The starting design is an 87-residue minibinder that lays its first and fourth helices against a largely β-strand surface of the target, a peptidase A2 domain-containing protein from Candidatus Andersenbacteria. All structures and binding effects described here are computed, and none has been measured.

Target sequence: MVKGELEDNRPYITIPIRWGGRVQDIPALIDTGFDGDVRVSHEEAKYLNLITEHVQVLEFADGSAKDVPGSIGYSEFNGVVNLVNITILDGGATIGMGFLKKFNAILTINLKQKSVTIS

Starting design: SVLEQYTNIFLQFLAQFFGLPSAKSIASKEIVSKLSKFFLNGAEDKEVDELLEEVEKEGKIKKISDKKKKTIKKILEGFIIDFKIDQ

Computed backbone of the complex, before any changes:
């Protein structure tokens, strides 16, 4: 079980993202509307020396679309290390439904107790 | 083990990269053994080419382009670095 935080009623968790001898612990928004695994900024991608291995199309709520770089890295959760697909886009780090699925996670948000847990 | 974790993660990457159903499609005894040696001892460019030929055969993949081979080699180097730190 990993504890997150609520900030302005938004759930955050800090996750490690690793690549090529570098690691960064990233406070990330948990966004169930994001189908991917992880989204990081260009600054975070530069620090980790991420290798762009594809271009992906990211569709936004207004119906517009943008070509964004895609990369890979890995993360650790509950002692398990998995490959994560990384979307590189500024605007705050995010984990999505892909991340939760890869780690077989249960997300619990309790607004009465102001708690976020992933187990 | 850490070695088994990293070999499995790299095989998962290759399966995803080539659109295969799972890492099992390419996880022959020979491929796993060669990849394990790469993590332990490093890998020369020619040795990676030989591994990728076996991956082509086992996964029934079309000939891998030189551009894709370059990308795979860079990614393998990243995984090897991380393995050496974690062991």
């Amino acid at each position: 079980m990993v504890k997150g935080e609520l900030e302005d009623n938004r759930p955050y968790i800090t996750i490690p993202i690793r690549w090529g001898g570098r690691v960064q612990d990233i406070p990330a928004l948990i966004d169930t509307g994001f189908d991917g695994d992880v989204r990081v900024s260009h600054e975070e991608a530069k620090y980790l020396n991420l290798i762009t291995e594809h271009v992906q199309v990211l569709e936004f709520a207004d119906g517009s679309a943008k070509d964004v770089p895609g990369s890979i890295g890995y993360s650790e959760f509950n002692g398990v290390v998995n490959l994560v697909n990384i979307t590189i886009l500024d605007g705050g780090a995010t984990i999505g439904m892909g991340f939760l699925k890869k780690f077989n996670a249960i997300l619990t948000i309790n607004l009465k107790q102001k708690s976020v847990t992933i187990s | 083990s850490v070695l088994e974790q990293y070999t499995n993660i790299f095989l998962q990457f290759l399966a995803q990269f080539f659109g295969l159903p799972s890492a099992k499609s390419i996880a022959s005894k020979e491929i796993v053994s060669k990849l394990s040696k790469f993590f332990l001892n490093g890998a020369e460019d020619k040795e990676v080419d030989e591994l990728l030929e076996e991956v082509e055969k086992e996964g029934k993949i079309k000939k891998i382009s030189d551009k894709k081979k370059k990308t795979i080699k860079k990614i393998l180097e990243g995984f090897i670095i991380d393995f050496k730190i974690d062991q």

From helix 1, Tyr6 hydrogen-bonds to target Tyr74 and Gln16 to target Asn85, while Ile9 and Phe13 meet hydrophobic side chains. From helix 4, Ile75 and Phe79 cover target Trp19 and Ile72, Asp82 hydrogen-bonds to the target's Gly20–Gly21 loop and Tyr74, and Asp86 pairs with target Arg18. Each design is made from, and compared with, the best so far, called the incumbent.

Q: What do Tyr6Leu and Gln16Asn do together in helix 1?

A: They are predicted to impair binding. No reliable docking emerges, so the new contacts are unknown. Leucine lacks the hydroxyl that bonds to target Tyr74, and the shorter asparagine may not reach target Asn85, but either replacement could be responsible. Neither is kept.

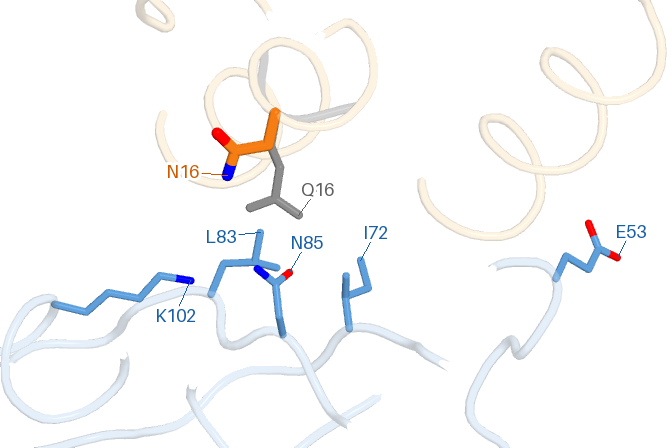
Gln16Asn is shown near target Leu83 and Asn85, with the old side chain gray, the new one orange and target residues blue. In every panel, a dashed line is a polar contact in that particular model; some don't hold up in repeat predictions, and the text doesn't count them.

Q: How does Lys74Ser in helix 4 fare?

A: It is predicted to be harmless, though no gain, and the incumbent stays. Lysine and serine both only graze target Ile51, so there seems little to lose here.

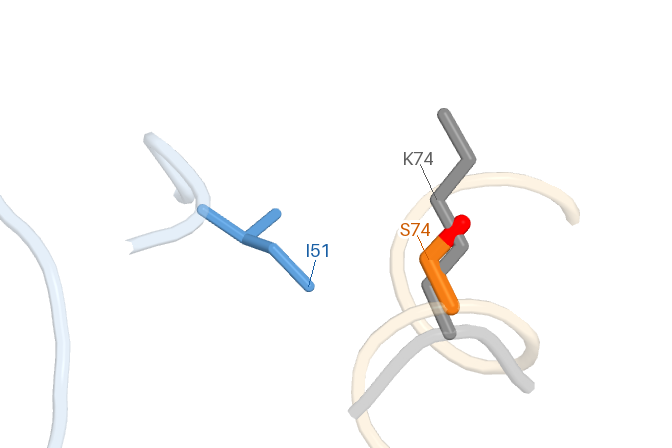
Lys74Ser is shown beside target Ile51.

Q: And Lys74Met at the same position?

A: Predicted binding is essentially unchanged. Methionine settles against target Ile51, a reasonable hydrophobic match, but the added contact brings no evident benefit. Lys74 remains.

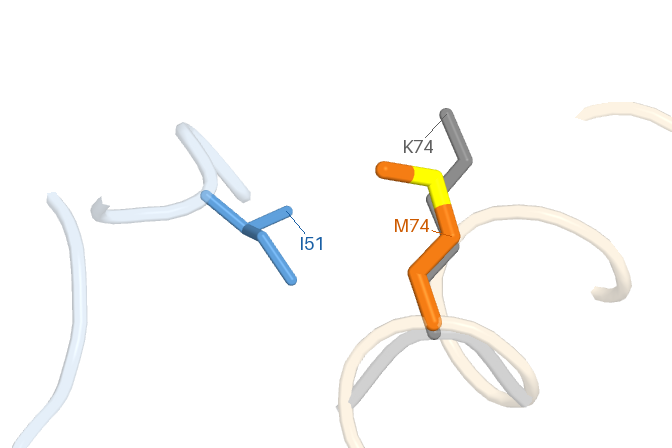
Lys74Met is shown with target Ile51.

Q: What follows from Gln16Phe in helix 1 with Asp82Ile in helix 4?

A: This design is predicted to bind far more weakly, and is discarded. Its placement on the target is uncertain. Neither new side chain can make the old hydrogen bonds, from Gln16 to target Asn85 or from Asp82 to the target's glycine loop and Tyr74, and their effects cannot be separated.

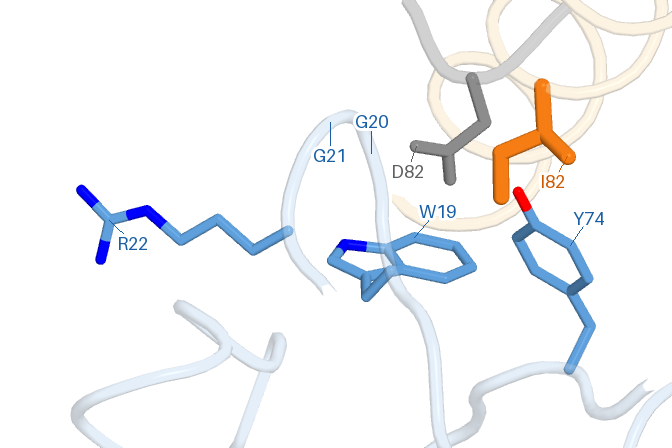
Asp82Ile is shown among target Trp19, Gly20, Gly21 and Tyr74.

Q: What about Lys74Ile and Asp82Glu, both in helix 4?

A: The pair is predicted to diminish binding sharply, and is dropped. Again no dependable binding mode appears. Glutamate keeps the charge but adds a carbon, which may misalign the bonds to the target's glycine loop. Since binder position 74 tolerates serine and methionine, suspicion falls on Glu82, although isoleucine is untested alone.

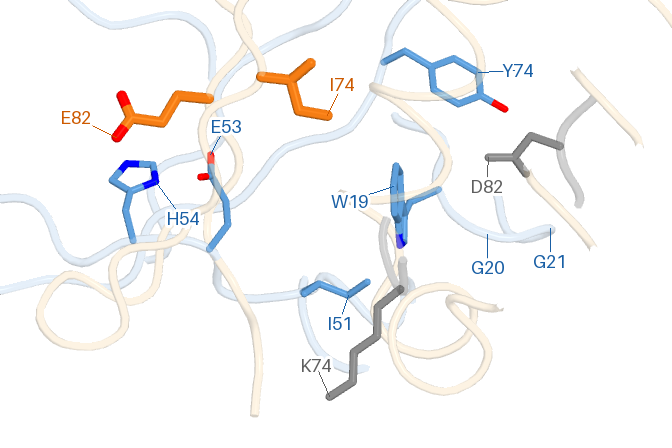
Asp82Glu and Lys74Ile are shown with target Gly20, Gly21, Ile51 and Tyr74.

Q: How do Ile75Tyr and Gly78Val in helix 4 affect the design?

A: They are predicted to improve binding, and both enter the incumbent. Tyrosine covers the same target Trp19, Ile51 and Ile72 as isoleucine, while valine rests on Trp19, which glycine hardly reached. Binder Lys74 also gains a salt bridge to target Glu53, though Tyr6 loses its hydrogen bond. Fuller burial of the hydrophobic patch may explain the gain, but neither replacement can claim it alone.

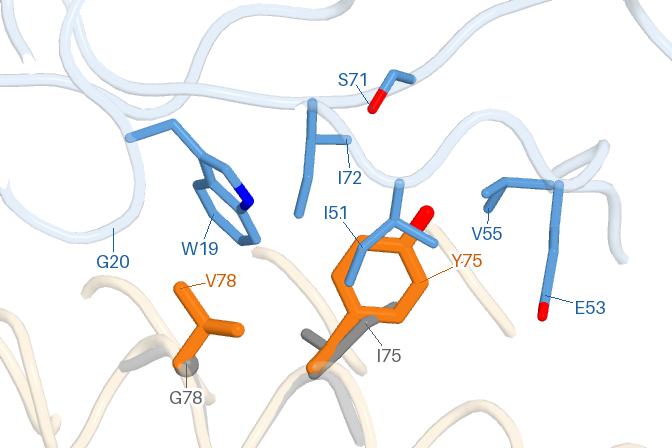
Ile75Tyr and Gly78Val are shown against target Trp19, Ile51 and Ile72.

Q: What happens with Phe18Tyr in helix 1 and Thr71Tyr in helix 4?

A: The combination is predicted to be neutral and is not adopted. Binder position 18 has no lasting contact with either side chain. At position 71, a hydrogen bond to target Glu53 gives way to a ring lying against it, perhaps an even trade.

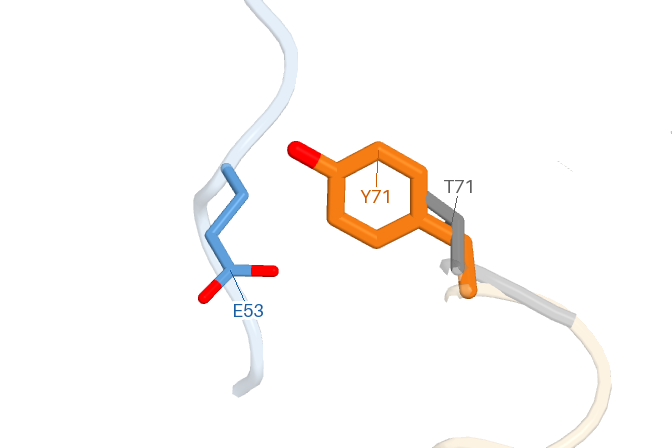
Thr71Tyr is shown next to target Glu53.

Q: What is the effect of Phe79Met in helix 4?

A: It is predicted to boost binding and is carried forward. Phenylalanine touches target Trp19, Ile72, Tyr74 and Leu83, whereas methionine keeps only Trp19 and Tyr74. The contacts alone do not explain the gain, though a flexible chain may fit this hydrophobic surface more easily than a rigid ring.

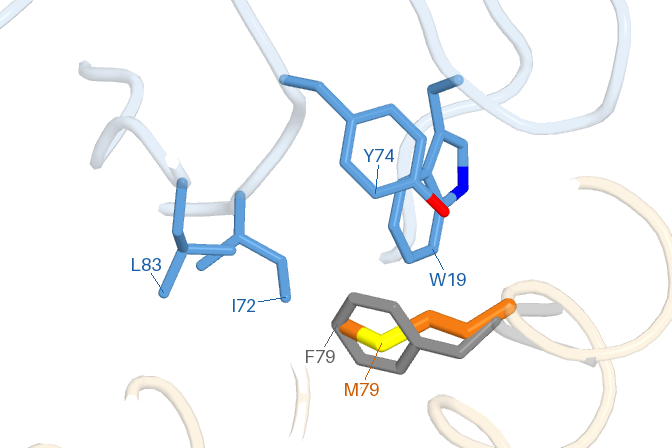
Phe79Met is shown with target Trp19, Ile72, Tyr74 and Leu83.

Q: How does Asp86Leu, at the end of helix 4, turn out?

A: The replacement is predicted to be harmful, so Asp86 stays. The salt bridge to target Arg18 disappears and leucine finds no regular partner. An acid probably suits this basic neighbor better than a hydrocarbon does.

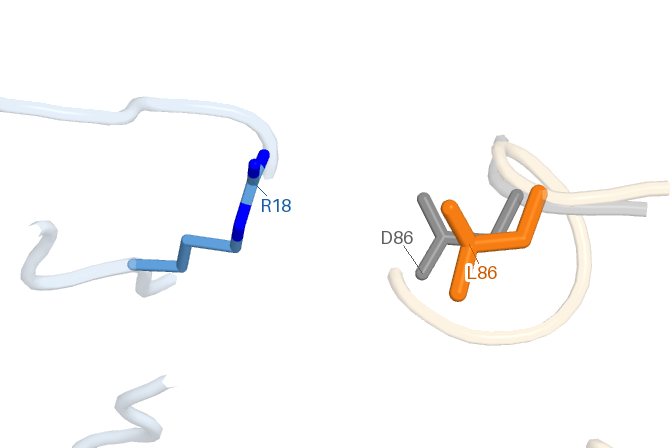
Asp86Leu is shown near target Arg18.

Q: What does Ile9Tyr do in helix 1?

A: This design is predicted to bind more tightly and becomes the incumbent. Tyrosine retains isoleucine's contacts with target Tyr74 and Leu83, reaches Asn82 and hydrogen-bonds to the backbone of Val81. The larger ring plausibly covers the strand better. Binder Asp86 loses its salt bridge here, so that pairing appears dispensable in this setting.

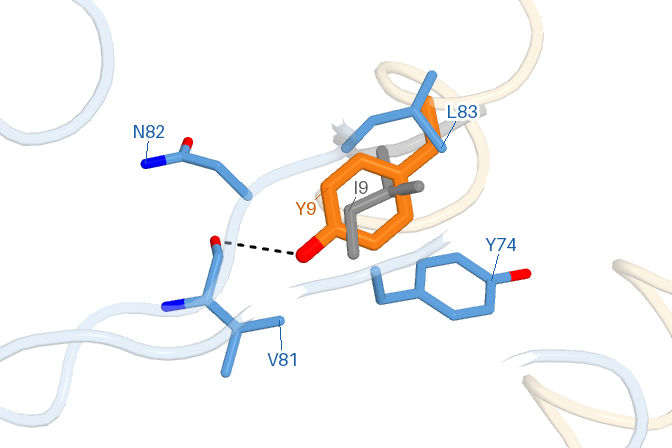
Ile9Tyr is shown against target Tyr74, Val81, Asn82 and Leu83.

Q: What comes of Gln16Met in helix 1 with Ile26Val in a loop?

A: Together they are predicted to be helpful, and both are kept. Methionine exchanges the hydrogen bond to target Asn85 for packing along Ile72, Leu83, Val84 and Asn85, a mostly hydrophobic stretch. Binder Tyr75 gains hydrogen bonds to target Ser71 and the Ile72 backbone, while Tyr9 loses its backbone bond. Position 26 stays clear of the target, making Met16 the likelier, but unproven, contributor.

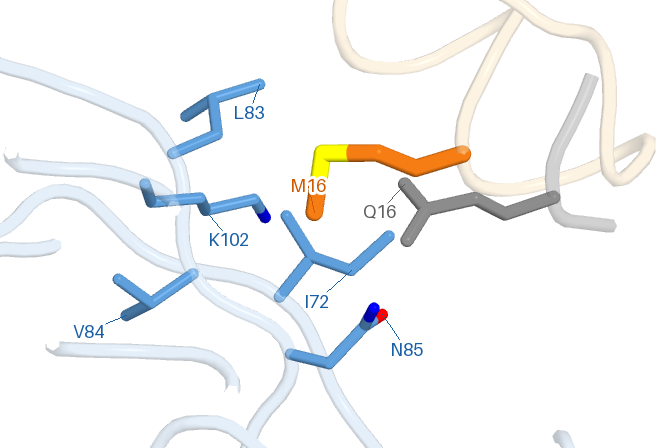
Gln16Met is shown along target Ile72, Leu83, Val84 and Asn85.

Q: What is the result of Tyr9Thr and Phe17Met in helix 1?

A: They are predicted to impair binding severely, and are rejected. Threonine still meets target Tyr74 and touches Leu83 instead of Val81, while methionine gives up phenylalanine's contact with target His54. Binder Tyr75 also leaves His54. Losing aromatic bulk may loosen the helix's fit, but the blame cannot be divided.

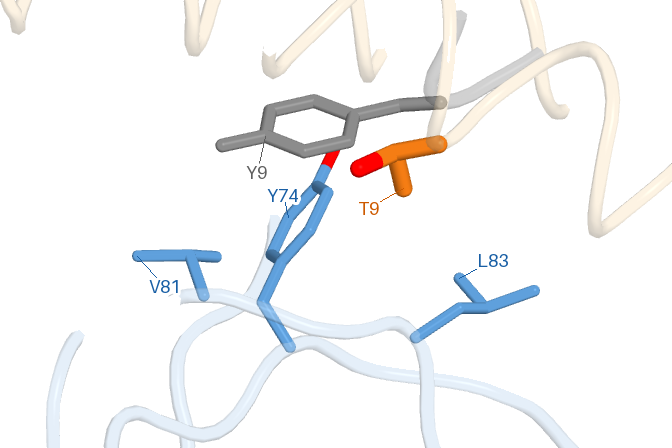
Tyr9Thr is shown with target Tyr74, Val81 and Leu83.

Q: How do Lys74Arg and Val78Asn in helix 4 compare with the incumbent?

A: Much weaker binding is predicted, and the incumbent stands. Arginine preserves the salt bridge to target Glu53, and asparagine still touches target Trp19 while adding Gly20. A polar amide against tryptophan may be costly to strip of water, though the replacements are not tested separately.

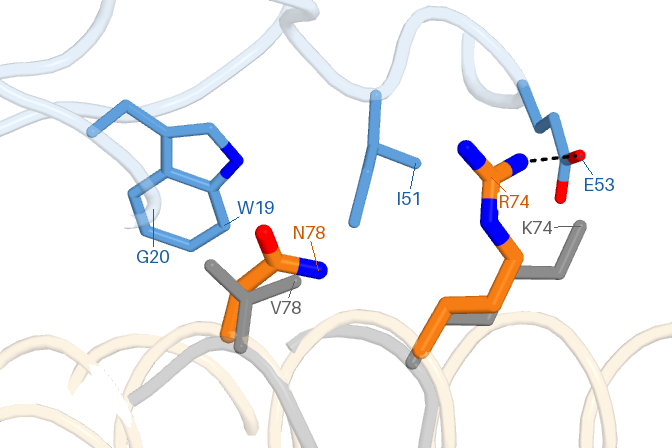
Val78Asn and Lys74Arg are shown with target Trp19, Gly20, Ile51 and Glu53.

Q: What about Tyr75Arg in helix 4?

A: It is predicted to diminish binding greatly, so Tyr75 stays. Arginine still lies against target Trp19, Ile51 and Ile72 and bonds to the Ile51 backbone. However, it loses the His54 contact and the hydrogen bonds to Ser71 and the Ile72 backbone. A charge probably sits poorly on a patch that accepts isoleucine and tyrosine.

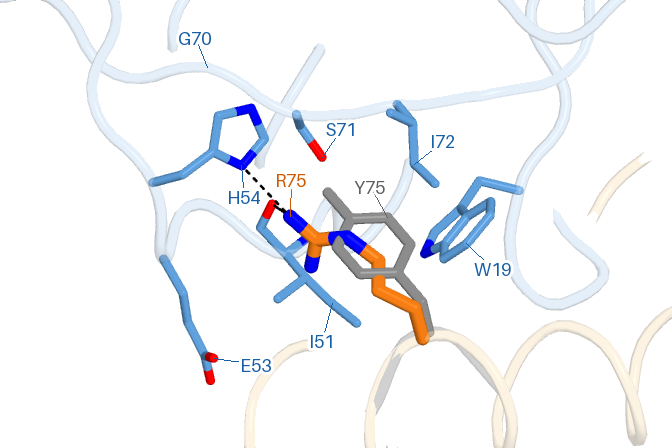
Tyr75Arg is shown among target Trp19, Ile51, His54, Ser71 and Ile72.

Q: Where does Tyr9Trp in helix 1 lead?

A: It is predicted to leave binding about the same, and tyrosine is retained. Tryptophan adds target Asn82 and Leu83 to the contacts with Tyr74 and Val81, but binder Met16 withdraws from target Ile72, Leu83 and Val84. The shifts may cancel, and either ring seems acceptable.

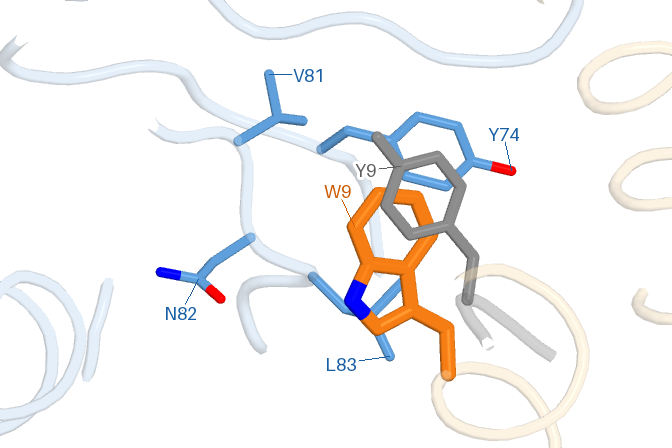
Tyr9Trp is shown over target Tyr74, Val81, Asn82 and Leu83.

Q: What does Tyr6Val do in helix 1?

A: The design is predicted to bind more weakly and is set aside. Tyrosine rests against target Tyr74, which the short valine fails to engage, and binder Met16 again loses much of its packing. Together with the earlier leucine design, this suggests that position 6 benefits from an aromatic ring.

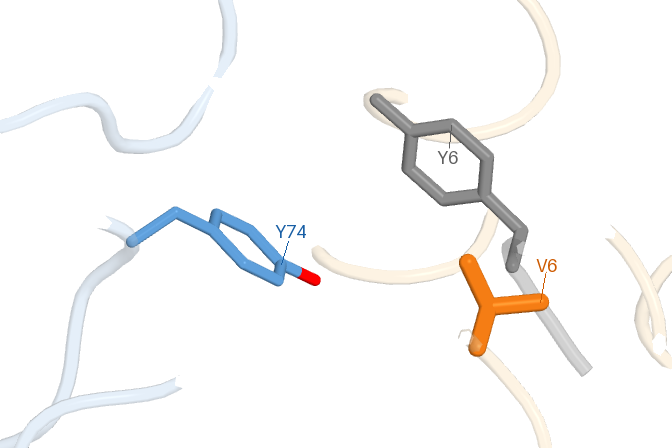
Tyr6Val is shown beside target Tyr74.

The best design overall carries Ile9Tyr, Gln16Met, Ile26Val, Ile75Tyr, Gly78Val and Phe79Met. It is predicted to bind far more tightly than the start, with a confidently modelled interface.

Final design: SVLEQYTNYFLQFLAMFFGLPSAKSVASKEIVSKLSKFFLNGAEDKEVDELLEEVEKEGKIKKISDKKKKTIKKYLEVMIIDFKIDQ

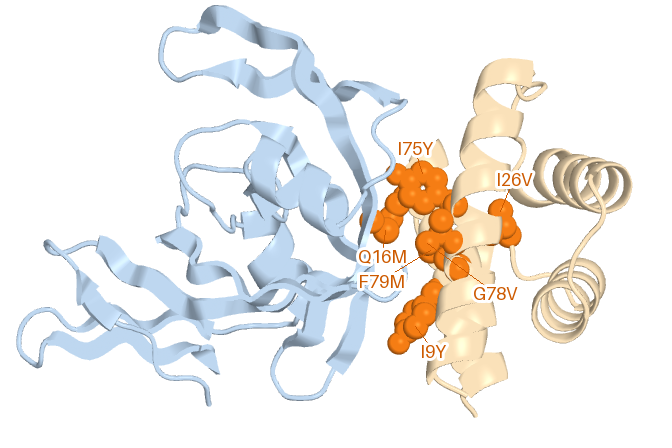
The final complex shows the target in pale blue and the binder in pale orange, with side chains that differ from the start as orange spheres.

The predictions favor a binder that covers the target's hydrophobic surface from both helices. In helix 1, that means aromatics at positions 6 and 9 against target Tyr74, Phe13 on Ile72, methionine at 16 along Leu83 to Asn85, and Phe17 by His54. In helix 4, they favor tyrosine at 75, combining packing with hydrogen bonds, valine at 78 and methionine at 79 over target Trp19, and aspartate at 82 for the glycine loop. Binder position 74 appears more forgiving.

The predictions argue against arginine at binder position 75, valine at 6 and leucine at 86. On the less direct evidence of paired replacements, they also discourage a small residue at 9, a polar one at 78, and lengthening or removing the acid at 82.